Designing a minibinder against an archaeal SCP2 domain-containing protein

The target, an SCP2 domain-containing protein from Archaea: MDEVSDFLAAARRAESNPSEENILAMVAGLSPFSPPGLEWGIELSSVAGSSYILEDGRLLLVRVSRDEFGPFMQTSVSQIGLESLPPQVLKSLADVKVFLGKVSSHLKLWLERAPKDHPKIDLIQRLVQALEEDFLNQKI

The starting binder, 70 residues long: SEEEELEEEEYKAYRLFAYARYLAKKYGANEEIERLERDFRENSEYTIEGLEAFREELREFIRELYEENQ

Backbone model:
Amino acid sequence: MDEVSDFLAAARRAESNPSEENILAMVAGLSPFSPPGLEWGIELSSVAGSSYILEDGRLLLVRVSRDEFGPFMQTSVSQIGLESLPPQVLKSLADVKVFLGKVSSHLKLWLERAPKDHPKIDLIQRLVQALEEDFLNQKI
Amino acid sequence: SEEEELEEEEYKAYRLFAYARYLAKKYGANEEIERLERDFRENSEYTIEGLEAFREELREFIRELYEENQ
Repeated sequence: MDEVSDFLAAARRAESNPSEENILAMVAGLSPFSPPGLEWGIELSSVAGSSYILEDGRLLLVRVSRDEFGPFMQTSVSQIGLESLPPQVLKSLADVKVFLGKVSSHLKLWLERAPKDHPKIDLIQRLVQALEEDFLNQKI
Repeated sequence: SEEEELEEEEYKAYRLFAYARYLAKKYGANEEIERLERDFRENSEYTIEGLEAFREELREFIRELYEENQ
């Protein structure tokens, strides 16, 4: 039951062979590490007023569009299953190191601001450390 | 441009509002989120600063909603 190890294995398979199946498995493995709150969710894609965001272990579809006759925007949020991710969203994640580099940077910002007793801190710290040292090979 | 910056802040605010409404529906707080929206439409300036202030009110609402339902 080591979520970080399971995710890294899925991420390595997706990097080696970025098929839709392997990318989806990587996204599924990443989901438990997503922080609560829309602004802290892990964004998978934003296309034409739709955003697919992992938030607190779930996948949200966020839609925003401008009202034709006024200044206000039409908005909605719904929770969807991972199997509902469009193929074009999965394809946009095919450059796995670029995607996970962005995820690492985003989660580092969250760690700076989260309450010290937040239950996901240890899990997300372990993920960020593993991404930086083992997968992304980034050194100062 | 200033117009592009305003549209970006508007997008951020309305995304967060959509999320707050989604949570409000789940936890039975629709009257409060409707009140927040009405107050913004009636009393706030449609500026970057006004939209940022609205987003802060939405964050507080979301935080309180999580605390009440945890």

The site is a set of target strands and their neighbouring loops. It offers nonpolar side chains (L60, V64, M73, V77), small polar ones (S51, T75) and several charges (E39, E55, R58, R66). The binder's first helix makes most of the starting contacts, while its second reaches target F72 and its third reaches target E39. All structures and outcomes here are computed, reflecting predicted interface quality with no experiment behind them.

Each candidate is made from, and compared with, the best design so far, called the working design.

1. Q: Binder E37, in helix 2, has no steady contact with the target. What does E37->Y do?

A: It is expected to hurt. The tyrosine only grazes target F72, while binder L16 and R55 both lose contact with target E39. The ring seems to gain too little to offset those losses, and the starting binder remains the working design.

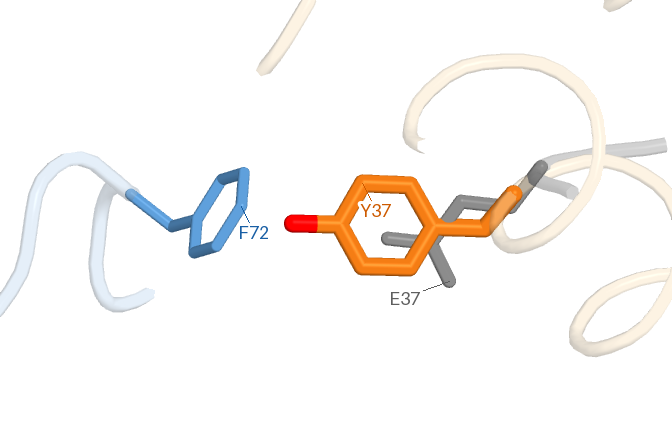
Binder E37->Y beside target F72, with the old side chain gray, the new one orange and target residues blue. Throughout, dashed lines are the polar contacts of just the one model drawn; the description keeps to bonds found in a majority of the models.

2. Q: In helix 1, binder Y11 hydrogen-bonds to target S51 and rests against V64, while binder A18 sits on target T75. How does Y11->V + A18->E fare?

A: The modelled interface deteriorates sharply, and the binder has no reliable placement. Valine cannot supply the tyrosine's hydrogen bond, and glutamate brings bulk and charge to what may be a tight spot. Either could be responsible.

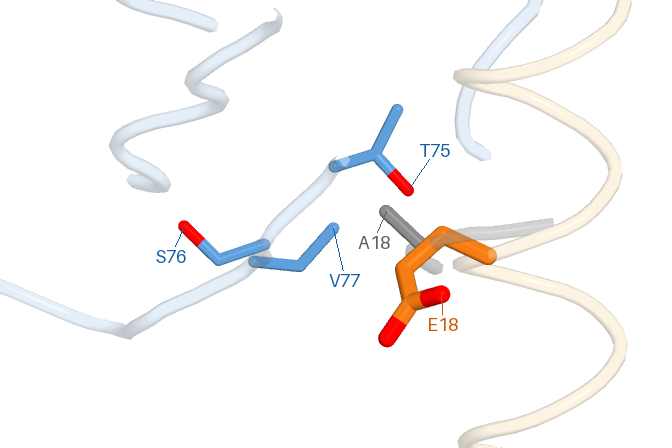
Binder A18->E with target T75, S76 and V77.

3. Q: Binder Y14 lies against target M73 and T75, and binder L23, further along helix 1, brushes target R58. What follows from Y14->N + L23->D?

A: The predicted effect is negative. N14 touches target F72 and M73 and hydrogen-bonds to the M73 backbone, but leaves T75. D23 lands near the like-charged target E55. Binder Y19 also loses target G37, and binder R55 its salt bridge to target E39. Repulsion and the missing ring plausibly outweigh the new bond.

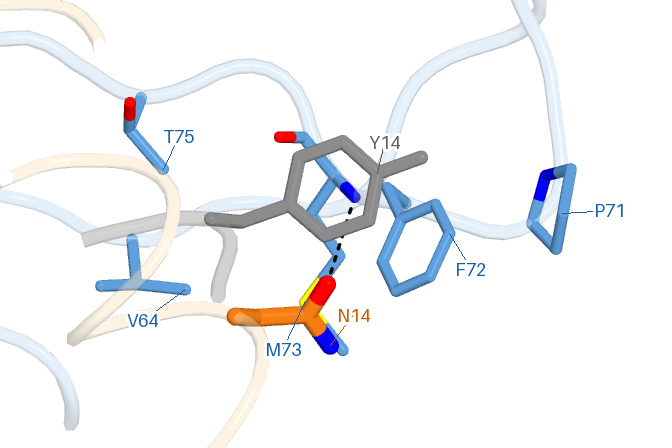
Binder Y14->N with target V64, F72, M73 and T75.

4. Q: Binder E10, in helix 1, forms a salt bridge with target R66 and touches M73. Binder Y14 shares M73 and, like A18, meets target T75. What about E10->W + Y14->L + A18->H?

A: This is predicted to be severely damaging, and no dependable binding arrangement emerges. The candidate gives up a charge pair, removes the ring at 14 and enlarges residue 18, so the blame cannot be assigned to one change.

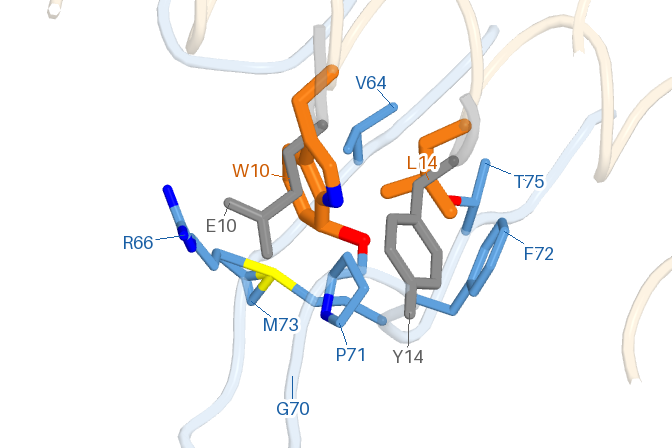
Binder E10->W + Y14->L with target V64, R66, M73 and T75.

5. Q: Binder E10 pairs with target R66, binder L16 in helix 1 touches target E39, and binder R41 in helix 2 leans on target F72. What comes of E10->L + L16->I + R41->K?

A: The modelled interface deteriorates, leaving the new contacts uncertain. Two substitutions are chemically conservative, which makes the loss of the E10 charge a natural suspect, though it is not tested alone.

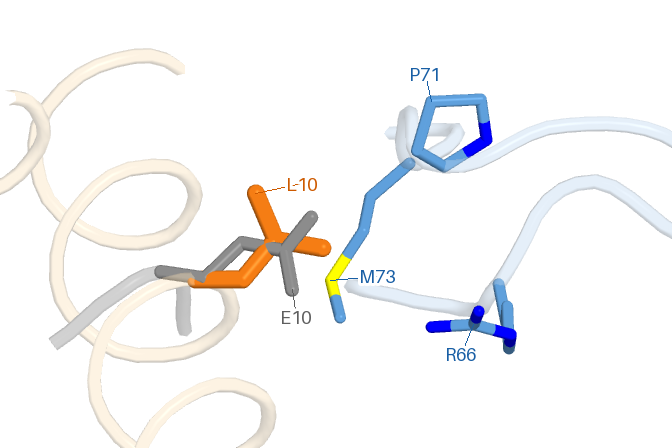
Binder E10->L with target R66, P71 and M73.

6. Q: Binder Y11 contacts target S51 and V64. On the same helix, F17 skims target T75 and A18 rests on it. How does Y11->F + F17->L + A18->Q compare?

A: It is expected to hurt badly, and the binder cannot be placed with confidence. Phenylalanine lacks the hydroxyl for bonding to target S51, and glutamine may need more room than binder position 18 offers.

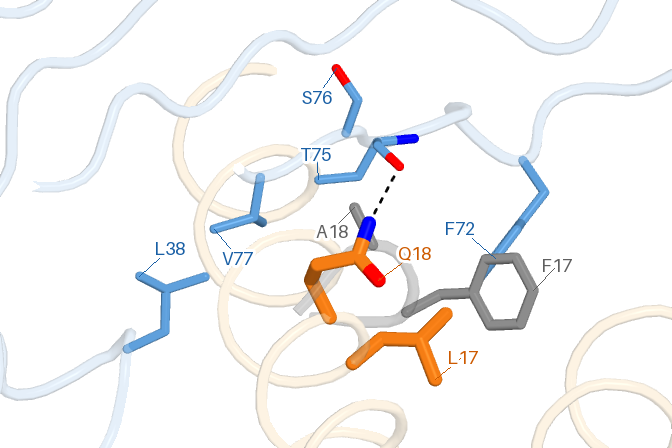
Binder F17->L + A18->Q with target F72, T75, S76 and V77.

7. Q: Binder Y14 and A18 both meet target T75, with Y14 also covering target M73. What is the effect of Y14->Q + A18->T?

A: The predicted effect is strongly negative, with no trustworthy pose to inspect. Glutamine lacks the ring's broad packing surface, while branched threonine is bulkier than alanine and less suited to a helix. Both may contribute.

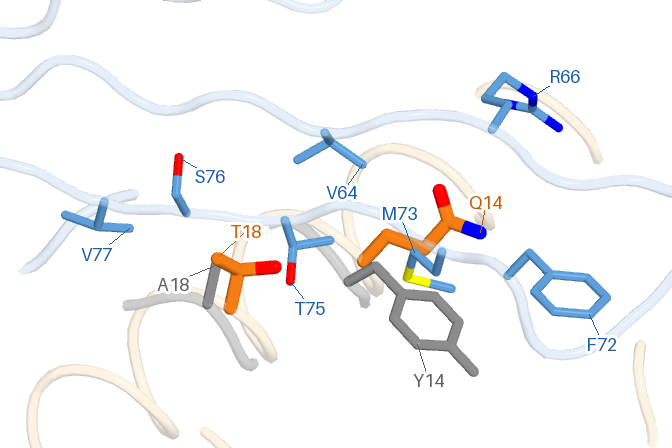
Binder Y14->Q + A18->T with target V64, M73, T75 and V77.

8. Q: Binder R41 lies against target F72, and binder R59, in helix 3, forms a salt bridge with target E39. Where does R41->M + R59->K lead?

A: The pair is predicted to be damaging, and the binder's position becomes uncertain. Lysine keeps the charge but has less reach than arginine, which could weaken the link to target E39. Methionine's share is unknown.

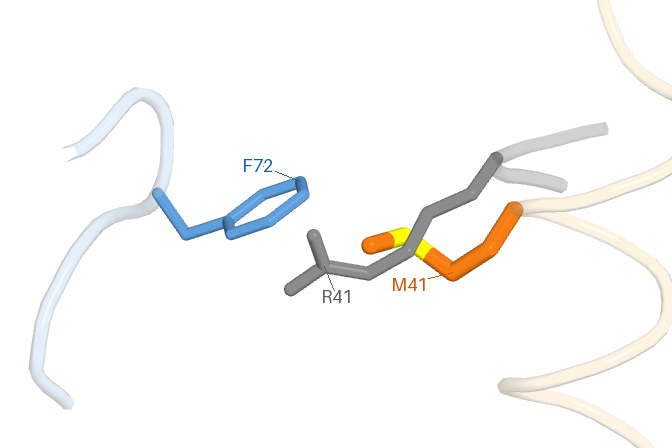
Binder R41->M beside target F72.

9. Q: Binder Y46 sits in a loop without lasting target contact. What if it changes along with the arginines facing target F72 and E39, giving R41->M + Y46->P + R59->K?

A: This too is expected to hurt, again without a reliable pose. Proline restricts the backbone, but any stiffening of the loop fails to rescue the other two substitutions.

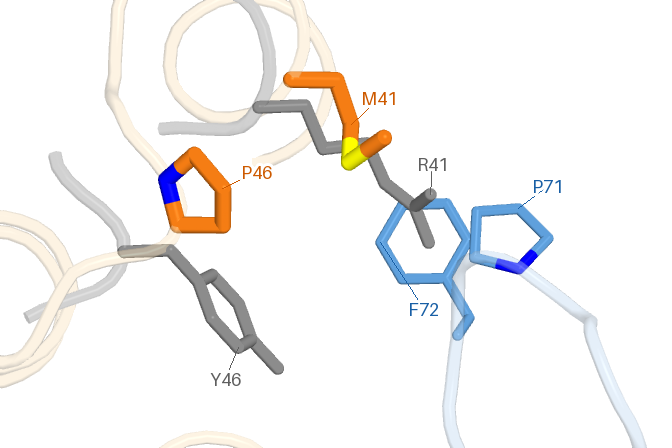
Binder R41->M + Y46->P with target P71 and F72.

10. Q: The methyl group of binder A18 rests on target T75. What does A18->L do alone?

A: The modelled interface deteriorates greatly, and no convincing placement remains. Leucine is nonpolar and comfortable in helices, so size is the likely problem. Crowding would also fit the poor candidates carrying glutamate, histidine, glutamine or threonine here.

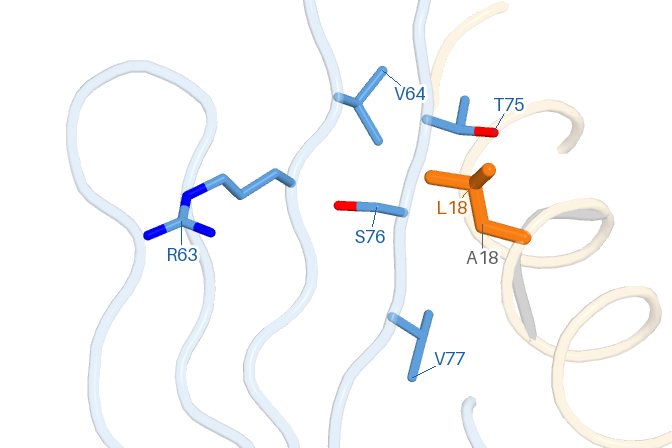
Binder A18->L, laid onto the working design's pose, with target V64, T75, S76 and V77.

11. Q: Binder Y66, in helix 3, makes only glancing contact with target E55 and R58. What happens with Y66->R?

A: It is predicted to be advantageous. The new binder R66 forms a salt bridge with target E55, suggesting that a long, positive side chain suits this spot better than a loosely placed ring. This candidate becomes the working design.

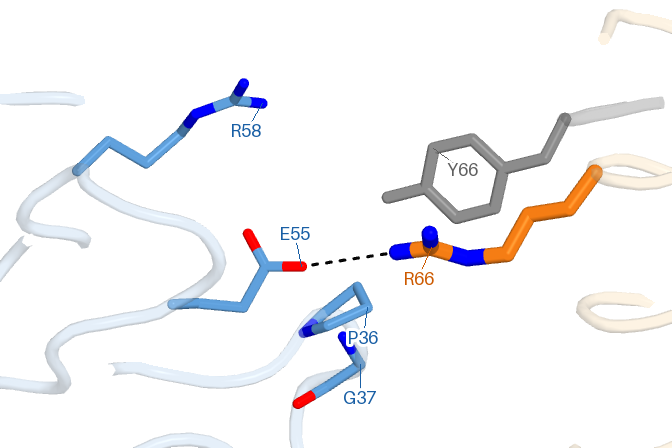
Binder Y66->R with target P36, G37, E55 and R58.

12. Q: Binder R59 pairs with the charge of target E39. What does R59->K do by itself?

A: The predicted effect is negative. K59 has no steady target contact, binder R55 loses its bridge to target E39, and binder L16 leaves target L38 and E39. New packing of binder R15 on target L38 and binder A18 on target S76 does not compensate. In this setting, arginine's reach seems to help hold the target loop.

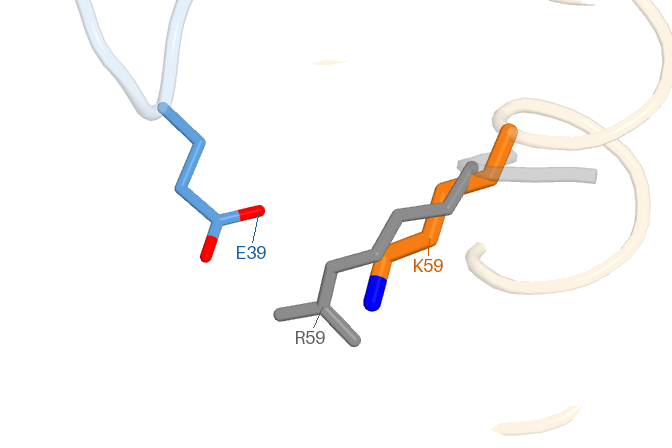
Binder R59->K beside target E39.

13. Q: In helix 1 of the working design, R15 forms a salt bridge with target E43 and touches V62 and V64. Binder Y19 contacts target G37, L38 and L60 and hydrogen-bonds to E55, while binder R41 meets target F72. How does R15->K + Y19->F + R41->M fare?

A: The modelled interface improves greatly, and all three substitutions are carried forward. K15 settles among target W40, G49, S50, S51, V62 and V64, hydrogen-bonding to S46, S51 and the backbone of V47, A48 and S50. F19 lies against target W40, I53 and E55, and M41 keeps the contact with target F72. Binder Y11, Y14 and R59 gain packing on target A48, V64 and E39, respectively. Lysine's compact ammonium group probably fits a cluster of oxygens that arginine's broad tip cannot, although no substitution is isolated here.

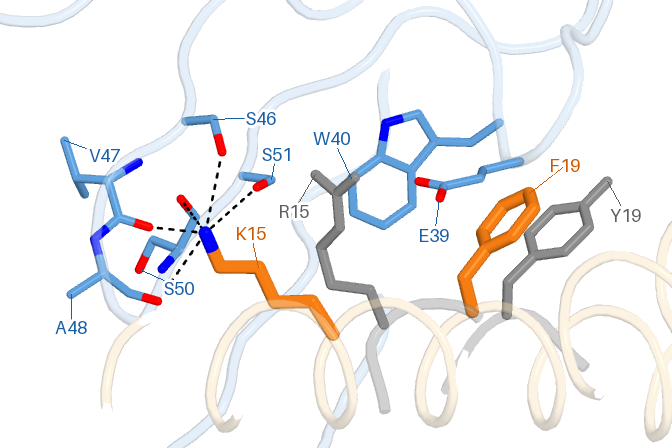
Binder R15->K + Y19->F with target W40, S46, V47, A48, S50 and S51.

14. Q: Binder R59 touches target E39 and pairs with its charge. Binder R66 bridges to target E55, touches P36 and hydrogen-bonds to the E39 backbone. What follows from R59->K + R66->Y?

A: It is expected to hurt severely, and the pose is no longer dependable. Tyrosine cannot replace the salt bridge to target E55, and lysine may loosen the hold on E39, so helix 3 probably suffers at both points.

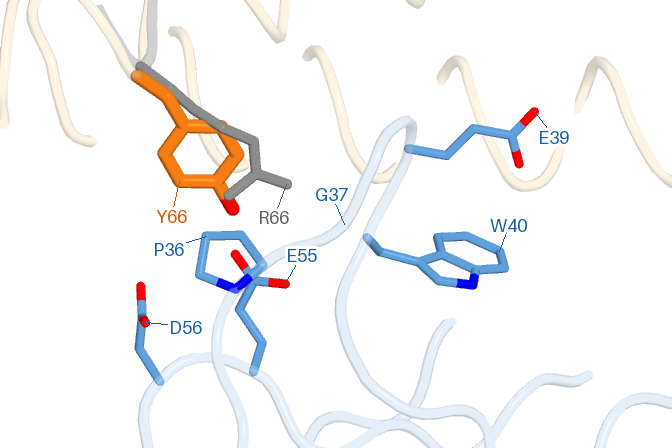
Binder R66->Y, laid onto the working design's pose, with target P36, G37, E39 and E55.

15. Q: Binder R21, in helix 1, hydrogen-bonds to target T75. What does R21->K do?

A: It is predicted to be tolerated, with essentially no change. K21 also bonds to target T75, so either donor appears adequate. The working design keeps R21.

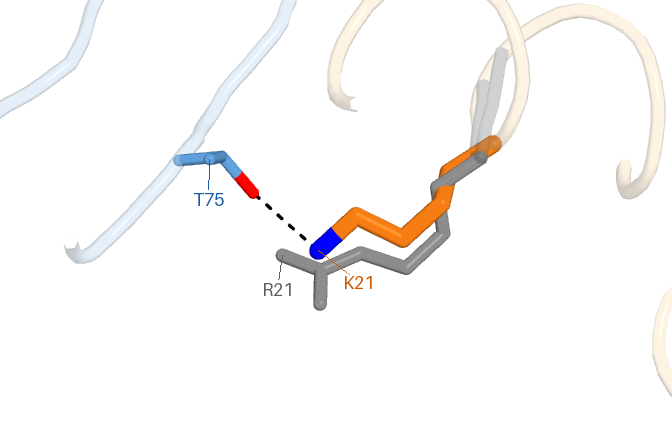
Binder R21->K beside target T75.

16. Q: Binder E37 has no stable target partner, while binder R59 both touches target E39 and forms a salt bridge with it. What about E37->H + R59->K?

A: The pair is expected to help, and both substitutions enter the working design. H37 makes no steady contact, and K59 touches target E39 without the salt bridge. Binder K15 loses target W40, binder L16 loses target E39, and binder R66 loses its bond to that glutamate's backbone. These contacts do not explain the gain. Since R59->K alone is unfavorable in an earlier design, histidine or the changed surroundings may matter.

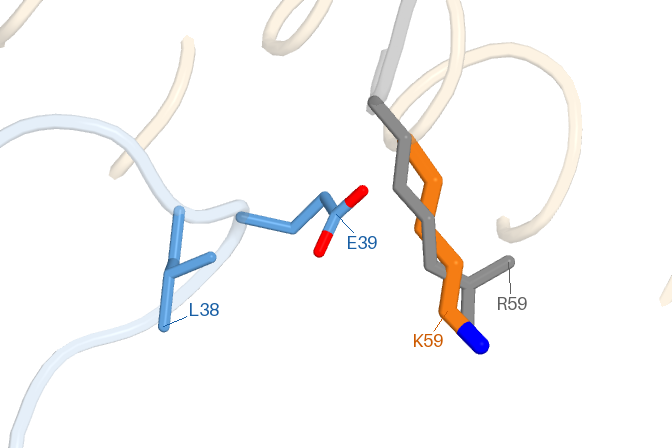
Binder R59->K with target L38 and E39.

17. Q: Binder F17 grazes target T75, while binder R35 in helix 2 and E45 in a loop have no regular target contact. How does F17->Y + R35->E + E45->P turn out?

A: It is predicted to be highly damaging. The three positions engage the target no more than before, but binder K15 trades its backbone bonds to target V47 and A48 for a salt bridge with E43. Binder Y11 loses target A48, although binder Y14 and F19 gain target T75 and L38, respectively. A shift in the binder's own shape may be unseating K15.

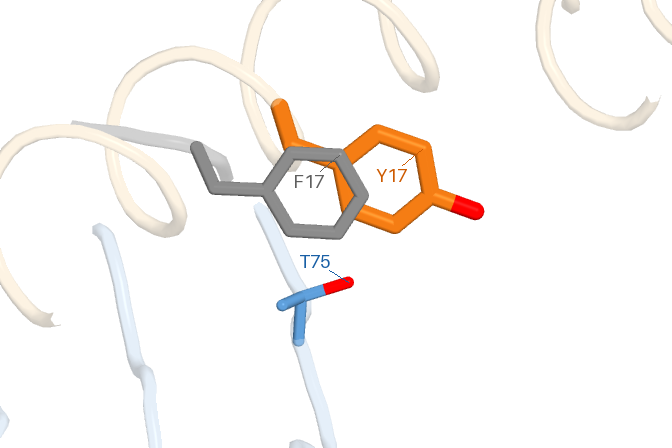
Binder F17->Y beside target T75.

18. Q: Binder Y14 covers target V64 and M73, and binder K15 hydrogen-bonds within the target stretch from S46 to S51. What is the effect of Y14->M + K15->M?

A: The predicted effect is strongly negative. M14 retains only target M73, and M15 only target V62. Binder Y11 loses target A48, and binder R66 loses target G37 and its bond to the L38 backbone. Methionine resembles lysine in length but cannot donate those hydrogen bonds, a likely cause alongside the lost ring at 14.

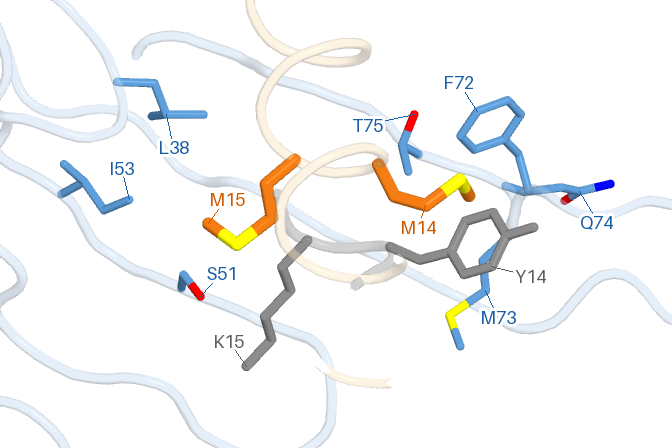
Binder Y14->M + K15->M with target S51, I53, M73 and T75.

The best design overall is candidate 16, whose modelled interface is confident and far better than the starting one. It carries R15->K + Y19->F + E37->H + R41->M + R59->K + Y66->R.

Its sequence: SEEEELEEEEYKAYKLFAFARYLAKKYGANEEIERLHRDFMENSEYTIEGLEAFREELKEFIRELREENQ

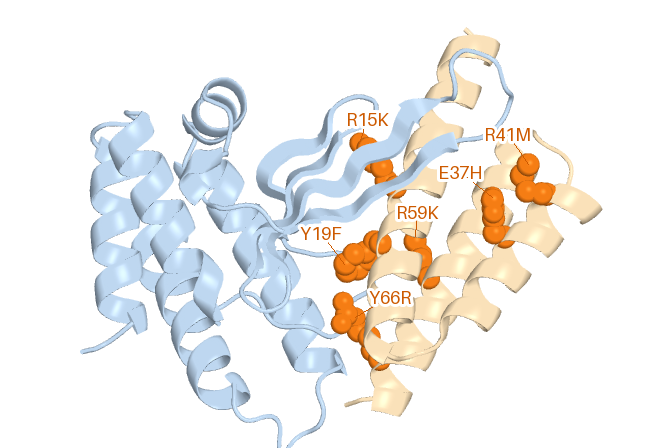
The whole final complex, with the target pale blue, the binder pale orange and side chains that differ from the start as orange spheres.

Against this target, the predictions favor a first helix that combines close packing with a well-placed hydrogen-bond donor. Binder K15 supplies that donor to the target's S46 to S51 stretch. Around it, aromatic binder residues cover largely nonpolar surface: Y11 and Y14 on target V64 and M73, F19 on target W40 and I53, and the untested Y22 on target L60 and V77. Alanine is favored at binder position 18, against target T75, while either arginine or lysine serves at 21.

The predictions also favor complementary charges, with binder E10 facing target R66 and, most directly supported, binder R66 facing target E55. The final model adds salt bridges from binder K26 to target D56 and from binder R63 to target E39, neither probed by substitution. The preference at binder position 59 appears to depend on the rest of the sequence.

The changes to avoid, according to the predictions, are enlarging binder residue 18, removing the donor at 15, stripping the rings from 11 or 14, and placing an acid near target E55, though only the first is tested alone. Positions with little target contact also deserve care, since changing them can still disturb the modelled interface.